Student: How does a small protein cover a surface where greasy methionines and leucines lie among charged side chains that are costly to take out of water? The target is a DUF6455 domain-containing protein from Hyphomicrobiales.

Its sequence: MGIFARIADRMDRQSGLMGAMLKRRHVDLENLVGAGSDMQMGAAIRSCMACRSSGECQNWLESDDGTEPDFCPNARFFDQYAK

The starting minibinder: SKTEAILKLAKILENNAEKIIKDGSKEEKIFMYKILGVFEEMAEENDSEEAIEIFRRAKKKLAKS

This is the structural model for those sequences.
Amino acid sequence: MGIFARIADRMDRQSGLMGAMLKRRHVDLENLVGAGSDMQMGAAIRSCMACRSSGECQNWLESDDGTEPDFCPNARFFDQYAK
Amino acid sequence: SKTEAILKLAKILENNAEKIIKDGSKEEKIFMYKILGVFEEMAEENDSEEAIEIFRRAKKKLAKS
């Protein structure tokens, strides 16, 4: 497996986790269309791409135990746009 | 409505994709391409055809960059 295949596999996993977090944290799509959201969305995407806590993220998403996702670099972003 | 919100989100993400095409690394382009795919699926689940087209268009631009 080449280095680009490993990079692509990581990006596929990280983007899936970001999508799942958006759903699980109940991010309100109508809140995301406000002024400044482009920059915050871009920053959130970059944070998930560089995230070193994806294992904890996966475990948290699978557990559904109602705890706060303290490991997540985007916790504030999700809280800001959550319903 | 969900359809209106999805359409607005598609425009926001297309804007972010344009910035990544212009100034992004290869890794950022790959990540954005995958993110657009996730939201395209959400638009398909809601039959939001205009949003689907925007997501597909943005993905094509990224693939060319």
């Amino acid at each position: 497996m080449g280095i680009f295949a490993r990079i692509a596999d990581r990006m596929d996993r990280q983007s899936g986790l970001m999508g799942a977090m958006l759903k699980r944290r109940h991010v309100d799509l109508e809140n995301l269309v406000g002024a400044g959201s482009d920059m915050q969305m871009g920053a959130a995407i970059r944070s998930c791409m560089a995230c070193r806590s994806s294992g904890e993220c996966q475990n948290w998403l699978e557990s559904d135990d109602g705890t706060e996702p303290d490991f997540c670099p985007n916790a504030r972003f999700f809280d800001q746009y959550a319903k | 409505s969900k359809t209106e919100a999805i359409l607005k989100l598609a425009k926001i993400l297309e804007n972010n994709a344009e910035k990544i095409i212009k100034d992004g690394s290869k890794e950022e382009k790959i990540f954005m391409y995958k993110i657009l795919g996730v939201f395209e699926e959400m638009a398909e689940e809601n039959d939001s055809e205009e949003a689907i087209e925007i997501f597909r268009r943005a993905k094509k631009k990224l693939a060319k960059s």

Tutor: Each mutant probes that problem and is compared with the reference, the best design so far. All structures and changes in binding here are predictions, not measurements.

Student: What does A5L/E28S/K34H do, across the binder's first two helices?

Tutor: It underperforms in silico and is dropped. In the reference, binder A5 rests on target L29 and E30, while E28 and K34 form salt bridges with target R46 and D12. The mutant has no reliable placement. Losing those charge pairs is a plausible cause, though the bulkier leucine could contribute.

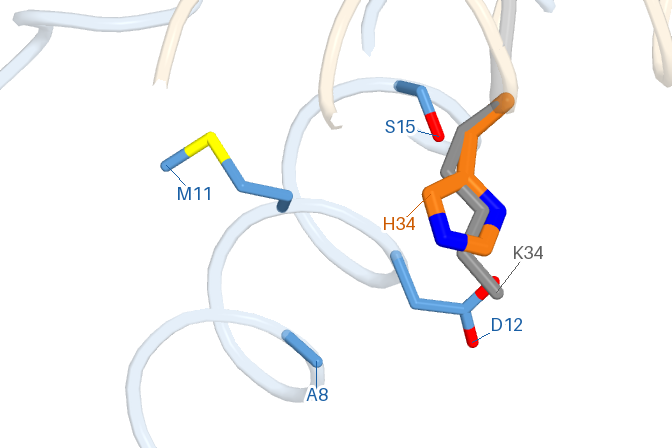
K34H overlaid on the reference pose, with the old side chain gray, the new one orange, and target A8, M11, D12 and S15 blue. Dashes in these pictures mark polar contacts in a single prediction; a bond that most other predictions lack is treated as absent in the text.

Student: And L9I, in helix 1?

Tutor: The modelled interface improves, making this the reference. Leucine touches target L32, whereas isoleucine reaches both L29 and L32. Branching nearer the backbone may suit this nonpolar patch. Binder I30 also gains contact with target A8.

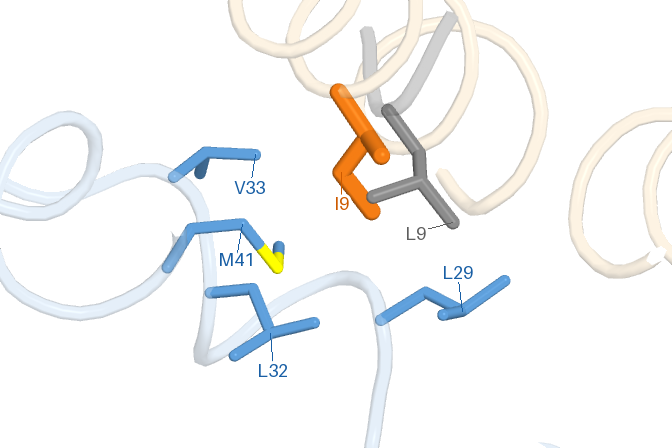
L9I beside target L29, L32, V33 and M41.

Student: What about N15E/E45Q, in helices 1 and 2?

Tutor: Predicted binding is essentially unchanged, so the reference stays. N15 only grazes target D38, as E45 does target K23, and neither replacement keeps a steady contact.

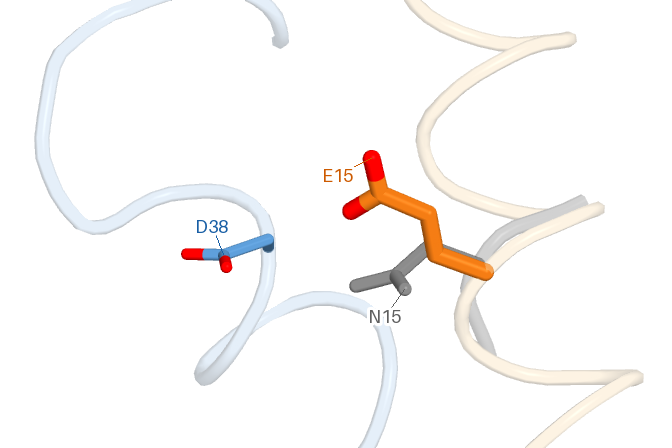
N15E near target D38.

Student: How does N16Q/E45N fare?

Tutor: It roughly ties in silico and is not kept. On helix 1, N16 brushes target D38 and G42. The longer glutamine hydrogen-bonds to the backbone of D38, while binder N45 finds no partner. The new bond may only replace one with water.

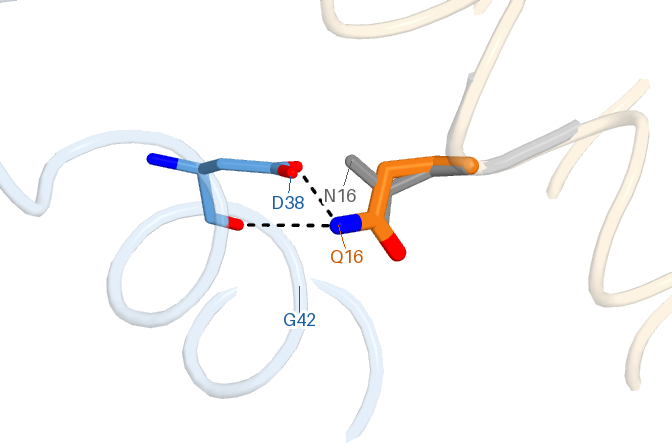
N16Q near target D38 and G42.

Student: What happens with F31S/K34R, in helix 2?

Tutor: Predicted binding is sharply reduced, and no dependable complex emerges. Binder F31 normally nestles among target M11, Q14, S15, M18, I45, C48 and M49, a space that small, polar serine probably cannot fill. Arginine keeps the charge that pairs with target D12, but its effect is not isolated.

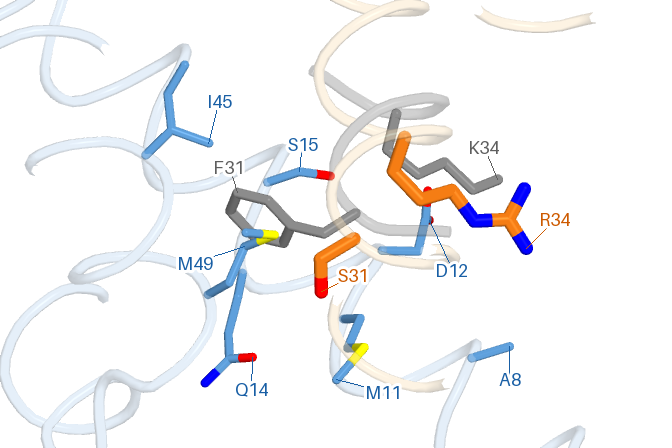
F31S/K34R with target M11, D12, S15, I45 and M49.

Student: And I9A/N16I, both in helix 1?

Tutor: This mutant is predicted to bind more tightly and becomes the reference. Alanine keeps target L29 but gives up L32, while I16 turns a glancing contact into packing against target D38 and M41. That nonpolar surface may outweigh the loss, although contacts shift elsewhere too, with binder M32 now meeting target I45.

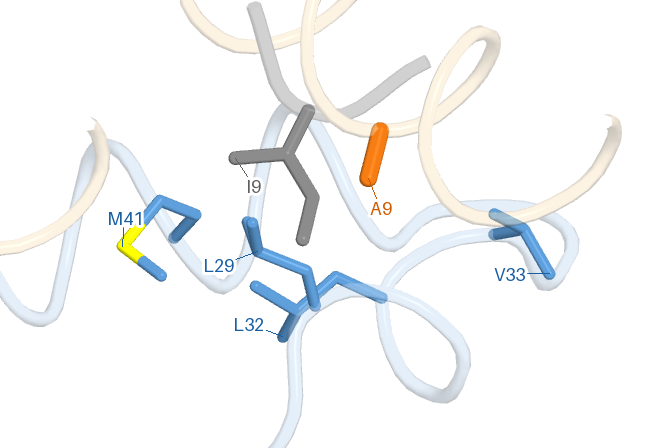
I9A beside target L29, L32, V33 and M41.

Student: What comes of A9Y/E27F?

Tutor: The modelled interface deteriorates badly. Tyrosine trades target L29 for L32 and M41, and F27, on helix 2, adds target M11 to the existing I7 contact. Meanwhile, binder L13 loses target M41 and binder F39 loses target L32. Tyrosine may be displacing its neighbours, though either substitution could be responsible.

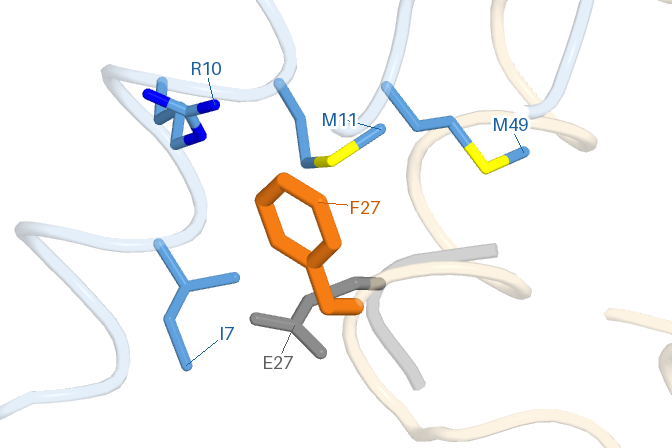
E27F with target I7, R10, M11 and M49.

Student: How about A9L/N46E?

Tutor: Predicted binding is about the same, so A9 stays. Leucine exchanges target L29 for L32, and binder position 46, on helix 2, has no lasting contact either way. Binder E27 gains a salt bridge to target R10, but binder K2 and I6 lose contacts, perhaps cancelling the benefit.

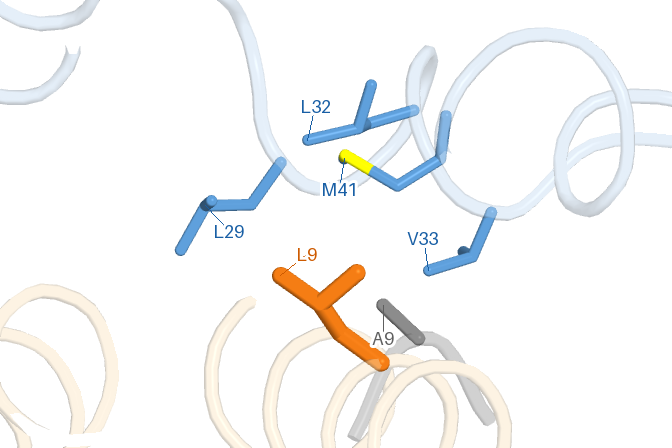
A9L beside target L29, L32, V33 and M41.

Student: What does F39M/F55L do, in helices 2 and 3?

Tutor: It heavily underperforms in silico and cannot be placed with confidence. In the reference, F39 spans target L22, L29, L32 and M41, and F55 also leans on L29. Both replacements are nonpolar, which suggests that ring size or shape matters in at least one position.

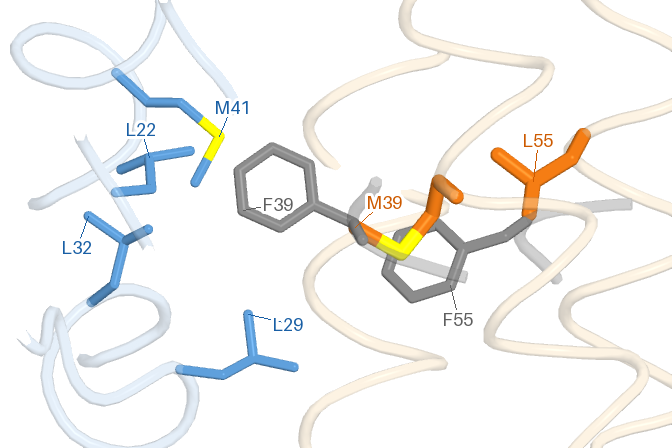
F39M/F55L with target L22, L29, L32 and M41.

Student: And K26F/E44K, in helix 2?

Tutor: It outperforms the reference in silico and replaces it. Where lysine touches only target F4, phenylalanine covers F4 and I7, a natural setting for an aromatic ring. Binder position 44 stays off the target, so F26 is the likelier contributor, though untested alone. The gain comes despite a lost salt bridge between binder E41 and target K23.

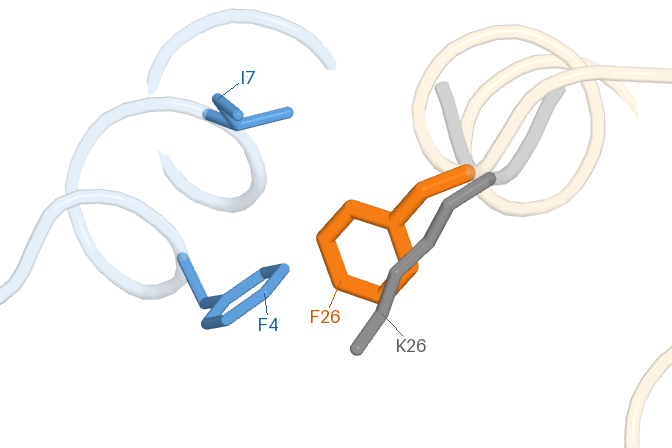
K26F beside target F4 and I7.

Student: What about K64N, in helix 3?

Tutor: The modelled interface holds about level, and the reference stands. Neither lysine nor asparagine engages the target steadily there.

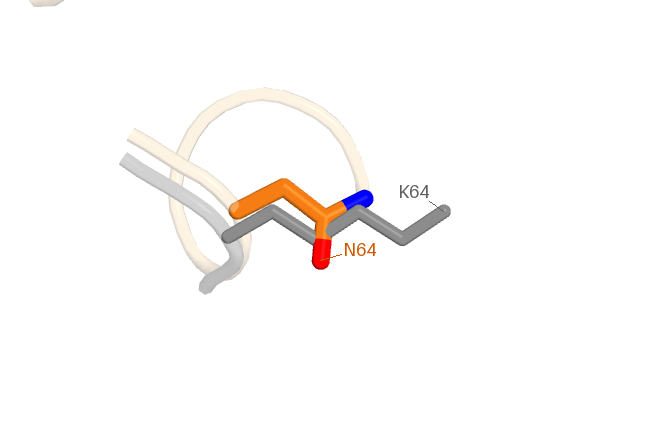
K64N, with no target residue close enough to draw.

Student: How does F31I/K34V compare?

Tutor: It is predicted to bind far more weakly, with no trustworthy pose. Isoleucine lacks the broad ring that lies between target M11, I45 and M49, and valine cannot form the salt bridge to target D12. Either loss could account for the result.

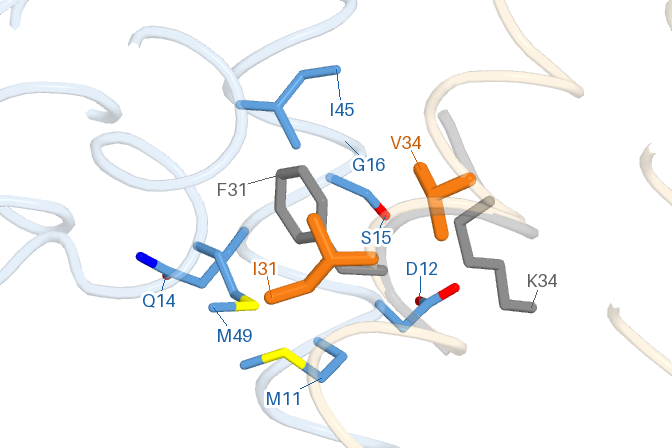
F31I/K34V overlaid on the reference pose, near target M11, D12, S15, I45 and M49.

Student: And L7R/Y33P/E41K, across helices 1 and 2?

Tutor: Predicted binding is improved, and all three carry forward. None of these positions holds a steady target contact before or after. Elsewhere, binder E27 moves from target I7 to M49, and binder K34 gains target M11, while other packing is lost. The contacts do not explain the gain, and proline usually strains a helix.

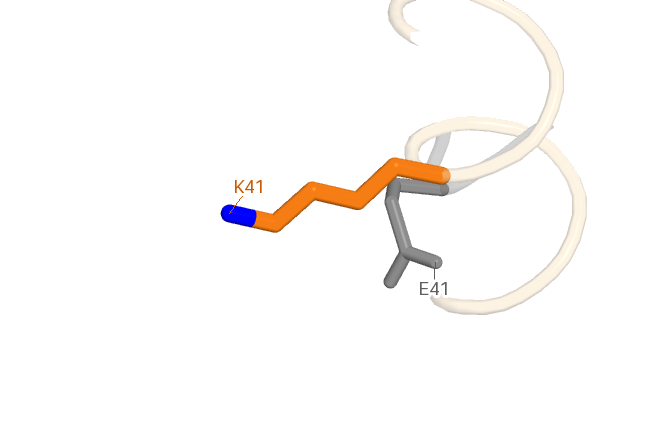
E41K, with no target residue near enough to show.

Student: What happens with A5G/F31Y/F55P, one in each helix?

Tutor: The modelled interface deteriorates severely. Glycine only skims target E30, where alanine packs, and proline loses target L29. Tyrosine keeps target M11, I45 and M49 but loses Q14, S15 and C48. Its hydroxyl may fit poorly, and glycine and proline may also loosen their helices.

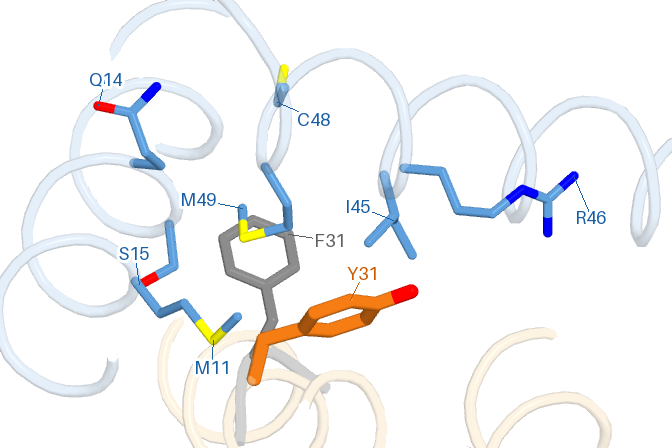
F31Y among target M11, Q14, S15, I45, C48 and M49.

Student: What about E28R, in helix 2?

Tutor: Predicted binding is greatly reduced, leaving no convincing complex. Glutamate packs against target R46 and M49 and forms a salt bridge with R46. Arginine presumably turns that attraction into repulsion, and here the effect belongs to a single substitution.

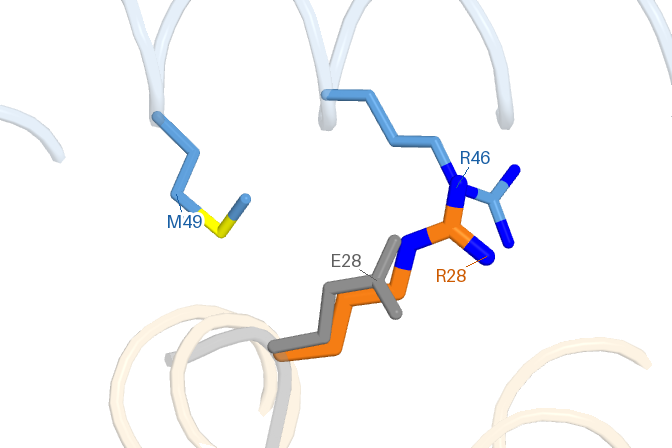
E28R overlaid on the reference pose, beside target R46 and M49.

Student: And A9S/F26W/I35R?

Tutor: It underperforms by a wide margin in silico, and its placement is uncertain. Binder I35, on helix 2, normally lies against target S15, M18 and I45, where burying a charge would probably be costly. Polar serine beside target L29, or a larger ring against target F4 and I7, could also hurt.

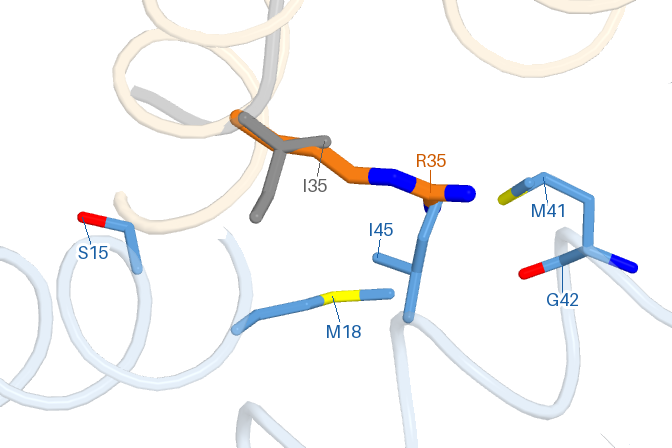
I35R overlaid on the reference pose, with target S15, M18, M41, G42 and I45.

Student: Which design comes out best overall?

Tutor: The one carrying L7R/L9A/N16I/K26F/Y33P/E41K/E44K, which is predicted to bind far more tightly than the start.

Its sequence: SKTEAIRKAAKILENIAEKIIKDGSFEEKIFMPKILGVFEKMAKENDSEEAIEIFRRAKKKLAKS

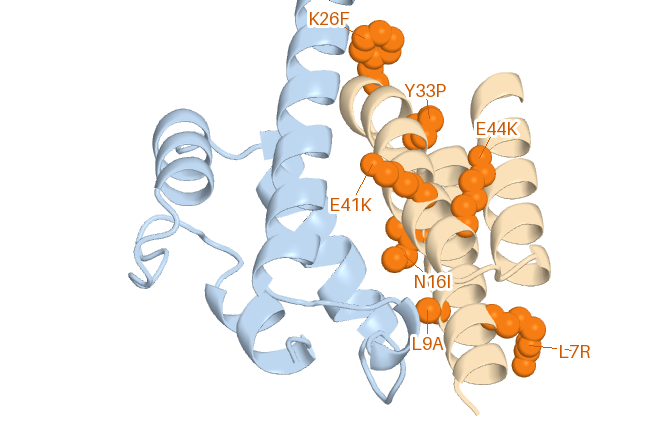
The final complex, with the target pale blue, the binder pale orange and side chains that differ from the start as orange spheres.

Student: So what does this target want from a binder?

Tutor: The predictions favor a nonpolar face centred on helix 2. Binder F31 sits among target M11, I45 and M49, binder I35 against target M18, and binder F39 and F55 on the leucine patch around target L29. Phenylalanine at binder position 26 covers target F4 and I7, and isoleucine at 16 meets target M41, though each arrives with another substitution. Binder position 9 accepts aliphatic side chains, from alanine to leucine or isoleucine.

Around that face, they favor complementary charges: an acid at binder position 28 for target R46 and, less certainly, lysine at 34 for target D12. The clearest thing to avoid is a positive charge at binder position 28. The combined mutants also argue against replacing F31 or the F39 and F55 pair, charging position 35, or putting a bulky ring at position 9.